Nanobody edits against the spore protein Tlp

The target is small acid-soluble spore protein Tlp from Paenibacillaceae.

Target sequence: MAKPDNRADNAEKIQNAIDNTRDNIQATNDYLDEHADEINGEELHNLKHKNEKRKRAIEGFEAEYQDEKNQ

Starting nanobody (the binder), numbered sequentially along the chain: QVQLQESGGGLVQAGGSLRLSCAASGRTFSIYRMGWFRQAPGKEREFVATITPSRGRTYYTDSVKGRFTISRDNAKNTVYLQMNSLKPDDTAVYYCAAGDSEGGDPSRPSPDAYWGQGTQVTVSS

All structures and outcomes here come from computed predictions of the interface, not from measurement.

Trial 1. The edit is I31→W in the binder's CDR1, where isoleucine packs against the target's Y31. In this variant, predicted recognition of the target is far poorer than in the current lead, which is the starting design. No reliable pose emerges, so there are no new contacts to inspect. The large indole ring may simply not fit where isoleucine does.

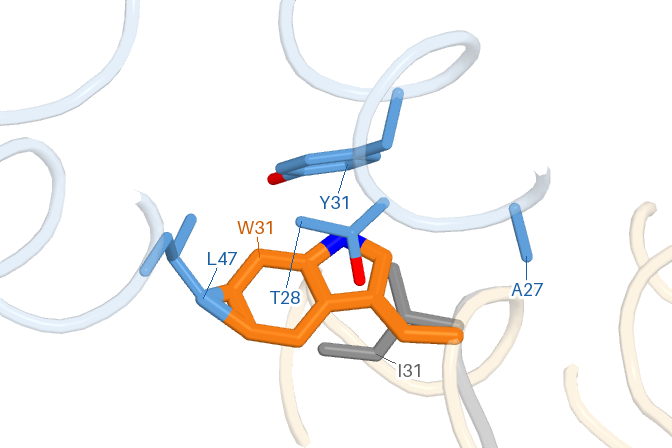
I31→W near target A27, T28, Y31 and L47, with the old side chain gray, the new one orange and target residues blue, as in all the close-ups. Dashes in these pictures mark polar contacts in a single prediction; the text follows the consensus of the predictions, so the two can differ.

Trial 2. P106→L replaces a CDR3 proline that only grazes the target's N20. The variant is predicted to be roughly affinity-preserving, and the edit is not kept. Leucine grazes N20 too, which suggests that this position is too peripheral for the exchange to matter.

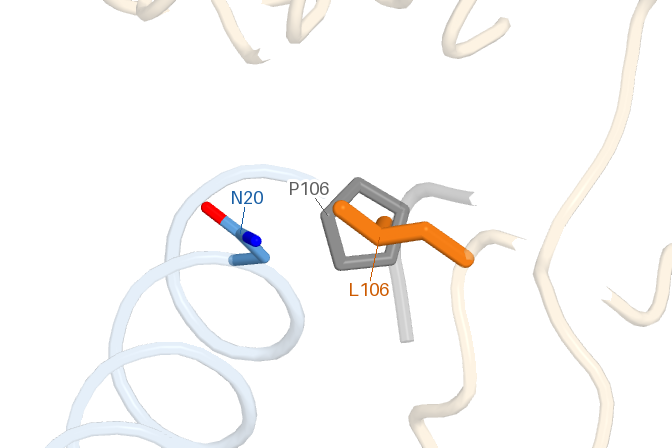
P106→L beside target N20.

Trial 3. I31→A/G56→S/R57→Y alters the isoleucine on target Y31, a CDR2 glycine that brushes target D23, and an arginine that packs and forms a salt bridge with target D19. Following these edits, the target is expected to be bound far worse than by the current lead. The complex cannot be modelled with confidence. Alanine offers less hydrophobic surface, serine restricts the backbone more than glycine, and tyrosine lacks the charge, but their effects cannot be separated.

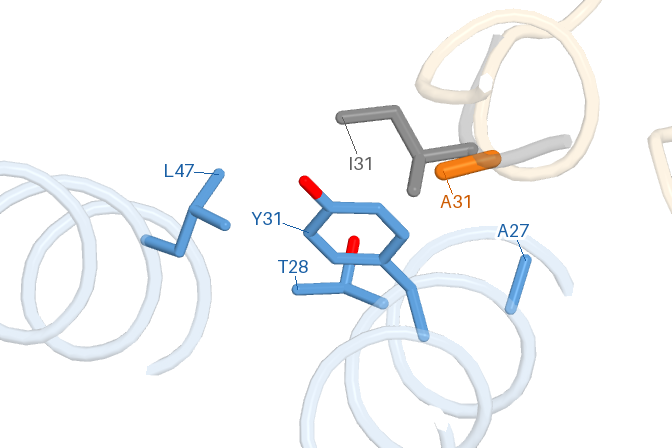
I31→A, with the variant laid onto the earlier design's pose, near target A27, T28, Y31 and L47.

Trial 4. The edits are R27→G/S30→I/T52→P. Binder R27 hydrogen-bonds to target Y31, packs on Y31 and H35, and forms a salt bridge with E43. Binder S30 lightly touches target A27 and Y31, while T52 packs against and hydrogen-bonds to target D23. The combination appears to impair predicted binding severely, leaving no trustworthy pose. Glycine removes the arginine side chain and proline removes the threonine hydroxyl, so both ends of the interface may suffer.

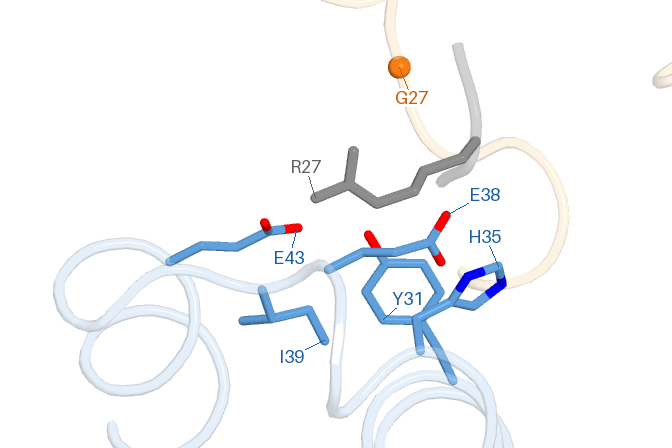
R27→G, with the variant laid onto the earlier design's pose, near target Y31, H35, E38, I39 and E43.

Trial 5. T28→Y enlarges a CDR1 residue that packs on target Y31. In this variant, modelled recognition is poorer than in the current lead. The tyrosine still packs on Y31 and adds packing and a hydrogen bond with target E43, while binder P53 gains contact with target D23. However, binder R27 loses its packing on target H35. The ring may disturb the neighbouring arginine, a reminder that added contacts can come at a cost nearby.

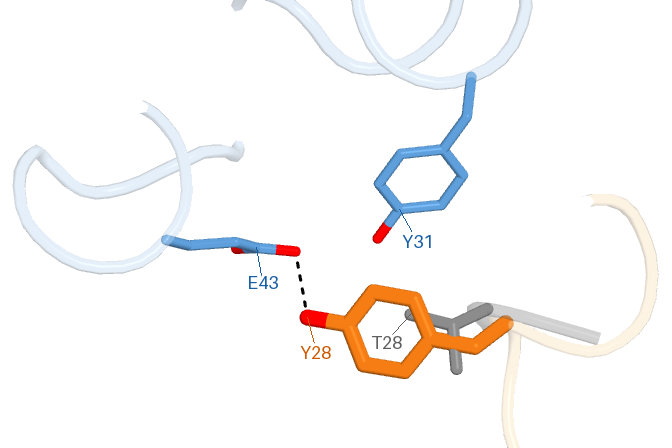
T28→Y beside target Y31 and E43.

Trial 6. S54→T adds a methyl group to a CDR2 serine that packs on target D23, Q26 and A27 and makes a backbone hydrogen bond to D23. The variant is predicted to be strongly affinity-lowering, and no dependable pose is found. Threonine keeps the hydroxyl, so the likelier problem is its branched shape, in a spot where the loop lies close against the target helix.

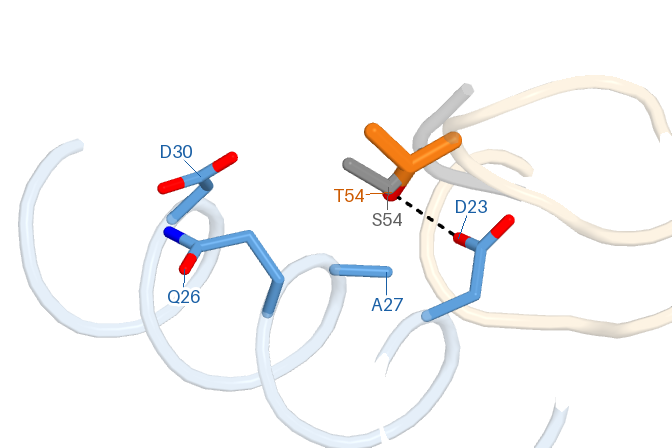
S54→T near target D23, Q26, A27 and D30.

Trial 7. R27→Y replaces the binder arginine that engages target Y31, H35 and E43. Following this edit, the target is expected to be bound far worse than by the current lead. The variant has no convincing placement. Tyrosine can pack and hydrogen-bond, but it cannot form a salt bridge with E43, and this site probably depends on arginine's particular combination of reach, charge and flat guanidinium group.

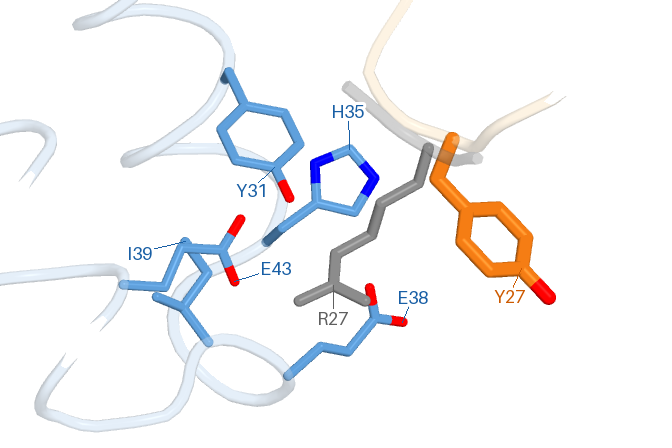
R27→Y near target Y31, H35, E38, I39 and E43.

Trial 8. I31→V/S54→R/G103→N changes the isoleucine on target Y31, the serine against target D23, Q26 and A27, and a CDR3 glycine that skims target A17 and F61. Together these appear to impair predicted binding greatly, and the pose is unresolved. Since even threonine is poorly tolerated at binder position 54, arginine there is a reasonable suspect, though this trial does not isolate it.

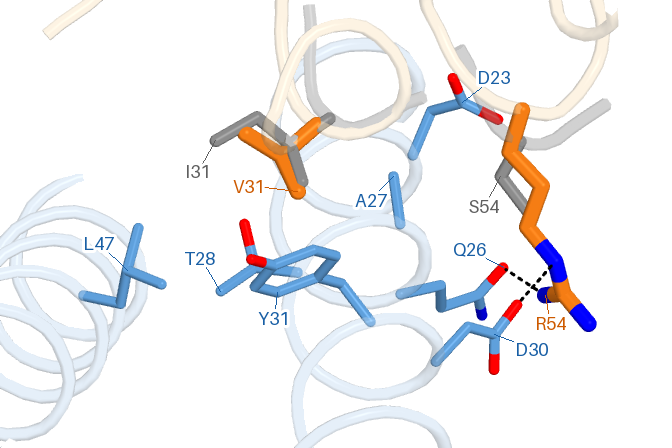
S54→R and I31→V near target D23, Q26, A27, T28, D30, Y31 and L47.

Trial 9. P53→L replaces the CDR2 proline that rests on target A27. In this variant, computed recognition is far poorer than in the current lead. No reliable complex is obtained. Proline is compact and constrains the backbone, so leucine might crowd the helix, loosen the loop that presents binder T52 and S54, or do both.

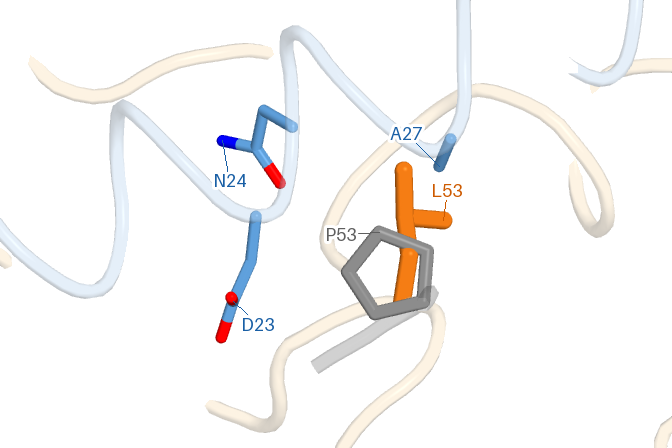
P53→L near target D23, N24 and A27.

Trial 10. I31→V, now alone, shortens the binder side chain on target Y31 by one carbon. The variant is predicted to be affinity-lowering. Valine still packs on Y31, so the contacts alone do not explain the decline, although it may fill the space less completely. The loss is smaller than in trial 8, suggesting that the other edits contributed there.

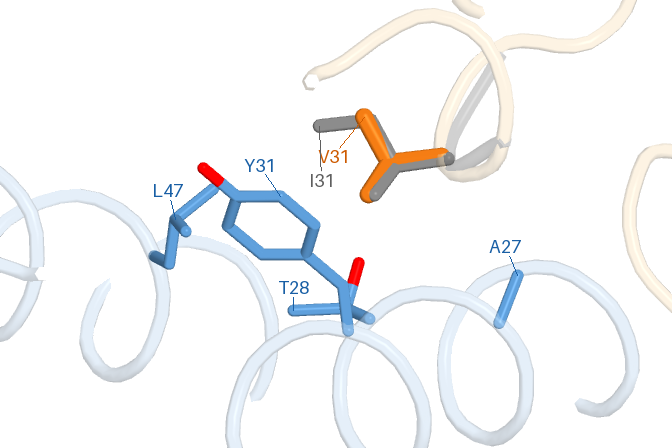
I31→V near target A27, T28, Y31 and L47.

Trial 11. I31→T/S54→T/R55→V changes the isoleucine on target Y31 and both CDR2 residues whose backbones hydrogen-bond to target D23. Following these edits, the target is expected to be bound far worse than by the current lead. No credible pose results. S54→T alone gives a similarly large drop, so this says little about the other two edits.

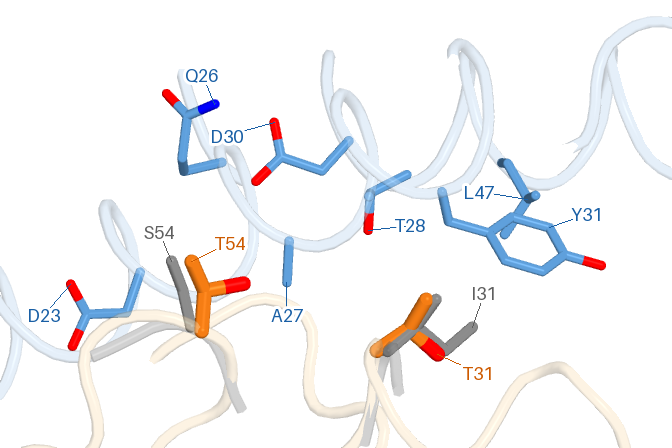
S54→T and I31→T near target D23, Q26, A27, T28, D30, Y31 and L47.

Trial 12. R33→A trims a CDR1 arginine that packs on target N20. The edit appears to improve predicted binding, and this variant becomes the current lead. Alanine makes only a glancing contact with target N24, so new contacts of its own hardly explain the gain. One possibility is that the long, charged arginine, which had no salt bridge to the target, hindered the surrounding loops from settling against the helix.

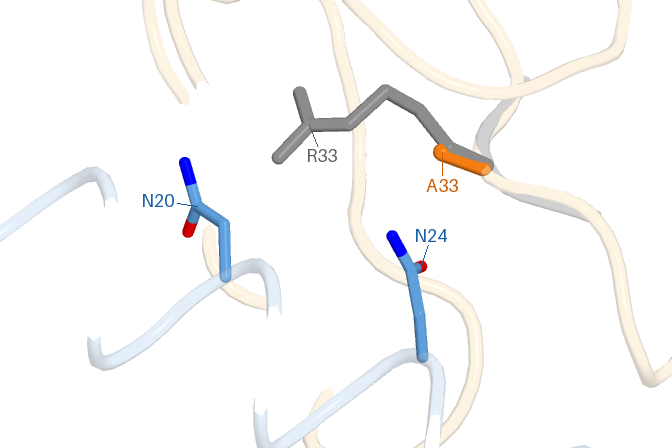
R33→A near target N20 and N24.

Trial 13. T52→A/R55→M/G56→S is made on the lead carrying A33. There, binder T52 packs on target N20 and D23 and hydrogen-bonds to D23, R55 bonds to D23 through its backbone, and G56 brushes D23. In this variant, predicted recognition is far poorer than in the current lead. A52 retains only packing on D23, M55 has no stable contact, and S56 still brushes D23. Unedited binder S54 also loses its backbone bond to D23 and its packing on D23 and A27. Binder D100 gains a hydrogen bond to target N24, but this seems too little to offset CDR2's loosened hold on D23.

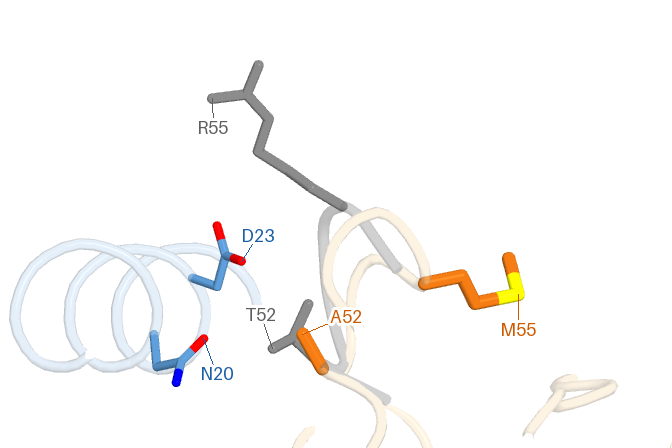
T52→A and R55→M near target N20 and D23.

Trial 14. R27→T/A33→V/P53→L alters the arginine on target Y31, H35 and E43, the alanine grazing target N24, and the proline, which in this lead packs on target N24 and A27. The variant is predicted to be strongly affinity-lowering and yields no settled pose. Earlier single edits at binder positions 27 and 53 were each very costly, so valine at 33 cannot be judged here.

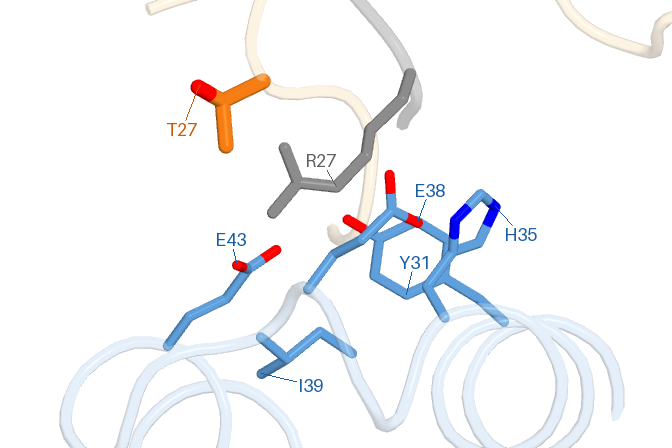
R27→T, with the variant laid onto the earlier design's pose, near target Y31, H35, E38, I39 and E43.

Trial 15. S110→A removes the hydroxyl from a CDR3 serine that has no persistent contact with the target. Following this edit, the target is expected to be bound about as well as by the current lead, which stays unchanged. Alanine also makes no lasting contact, consistent with a position outside the interface.

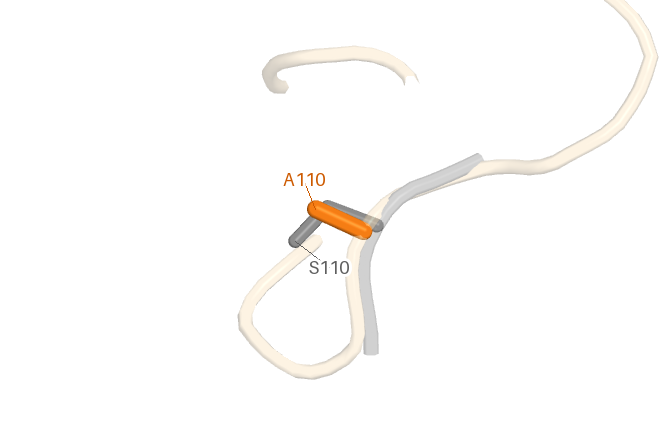
S110→A, with no target residue close enough to be drawn.

Trial 16. R27→K/S54→D/G103→S changes the arginine on target Y31, H35 and E43, the serine against target D23, Q26 and A27, and the glycine skimming target A17 and F61. The set appears to impair predicted binding severely, with no reliable pose. Lysine keeps the charge but lacks the guanidinium group, and aspartate would bring a negative charge close to target D23. Either could matter, and the effect of S103 is unknown.

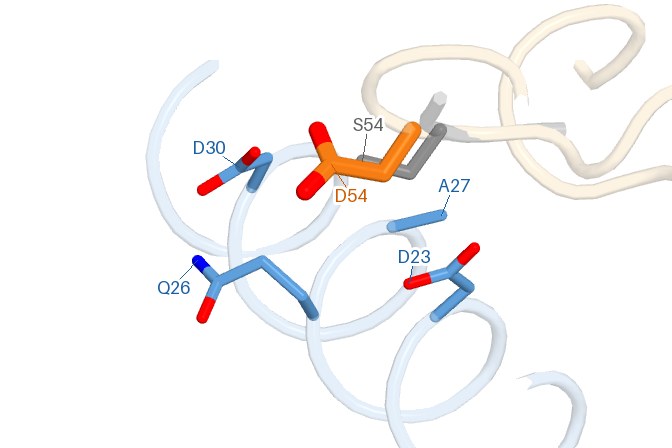
S54→D near target D23, Q26, A27 and D30.

Trial 17. R57→T/S101→L/P109→M replaces the CDR2 arginine that packs and forms a salt bridge with target D19, along with two CDR3 residues that have no steady target contact. In this variant, predicted recognition is improved over the current lead, and all three edits are carried forward. Neither T57 nor M109 makes a lasting contact, but L101 packs on target N20, and binder G104 gains a backbone hydrogen bond to N20. A better-seated CDR3 could explain the gain, although no edit is tested alone. The D19 salt bridge is evidently dispensable in this combination.

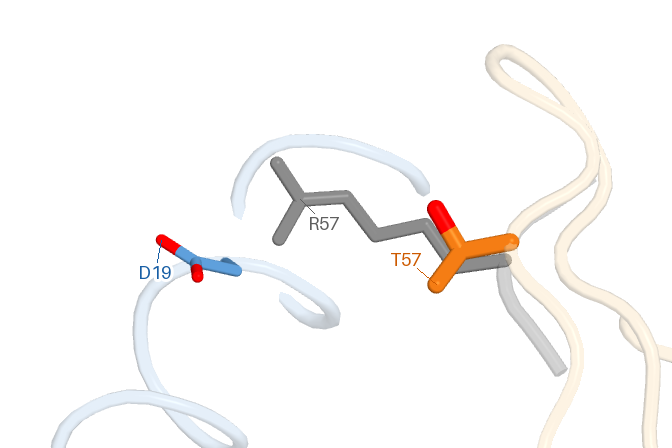
R57→T beside target D19.

Trial 18. G104→I, made on the new lead, replaces the glycine whose backbone hydrogen-bonds to target N20. The variant is predicted to be affinity-lowering. Isoleucine packs on target A17, but the backbone bond disappears and binder L101 loses its packing on N20. Glycine probably permits a close approach or loop shape that a branched side chain prevents.

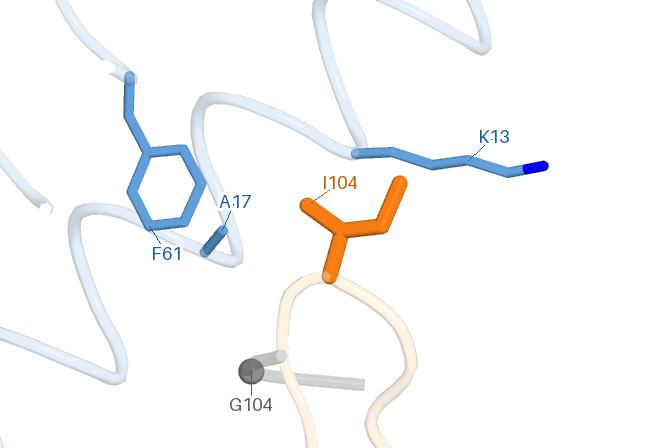
G104→I, with the old binder laid onto the new pose, near target K13, A17 and F61.

Trial 19. P53→L returns, this time on the lead from trial 17, where the proline packs on target A27. Following this edit, the target is expected to be bound far worse than by the current lead. As in trial 9, no dependable pose emerges. The same result on two backgrounds suggests a local need for proline's compact, rigid shape.

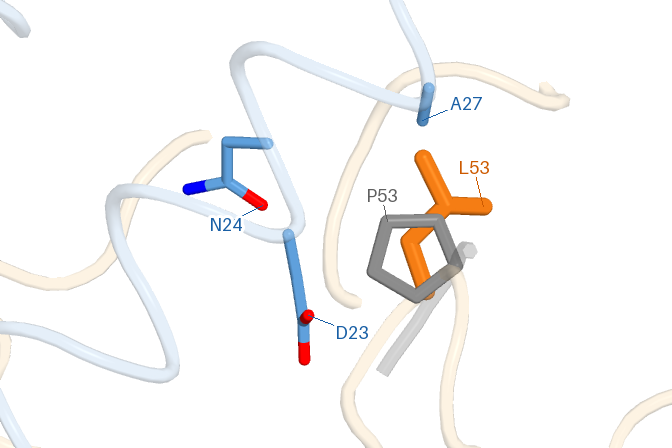
P53→L near target D23, N24 and A27.

The best design overall is the lead from trial 17, carrying R33→A/R57→T/S101→L/P109→M. It is predicted to bind far better than the starting nanobody, with moderate confidence in the modelled interface.

Final sequence: QVQLQESGGGLVQAGGSLRLSCAASGRTFSIYAMGWFRQAPGKEREFVATITPSRGTTYYTDSVKGRFTISRDNAKNTVYLQMNSLKPDDTAVYYCAAGDLEGGDPSRMSPDAYWGQGTQVTVSS

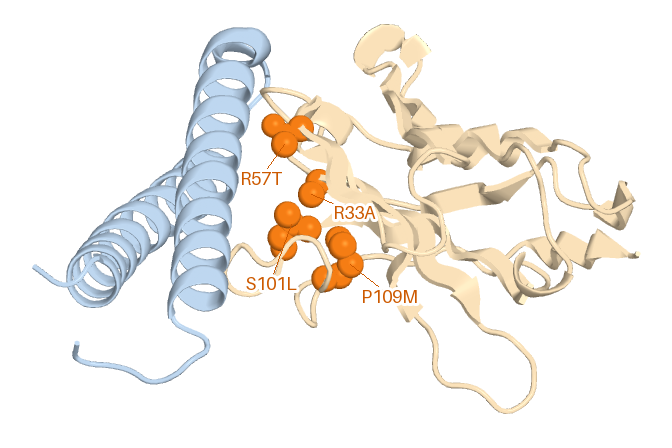
The whole final complex, with the target pale blue, the binder pale orange and side chains that differ from the start as orange spheres.

Against this largely helical site on Tlp, the predictions favor a binder that holds three neighbouring patches. Around target Y31, H35 and E43, they favor arginine at binder position 27, threonine over tyrosine at 28, and isoleucine at 31, where both larger and smaller replacements fare worse. In the final model, the backbone of I31 also hydrogen-bonds to target N24.

Around target D23, Q26 and A27, they favor a compact CDR2, with the hydrogen-bonding T52, the rigid P53 and the small S54. The backbones of binder S54 and R55 complete the hold on D23.

Around target N20, they favor alanine over arginine at binder position 33 and a flexible glycine at 104. The best design also places leucine at 101 and keeps Y59 packed and hydrogen-bonded to N20, while binder D100 forms salt bridges with target K50 and R54. The individual contributions of these three binder residues are untested.

The predictions argue against replacing binder R27, adding bulk at positions 53 and 54, or gaining a new contact at the expense of a neighbour's. Binder positions 106 and 110 tolerate the edits tried, with no clear benefit.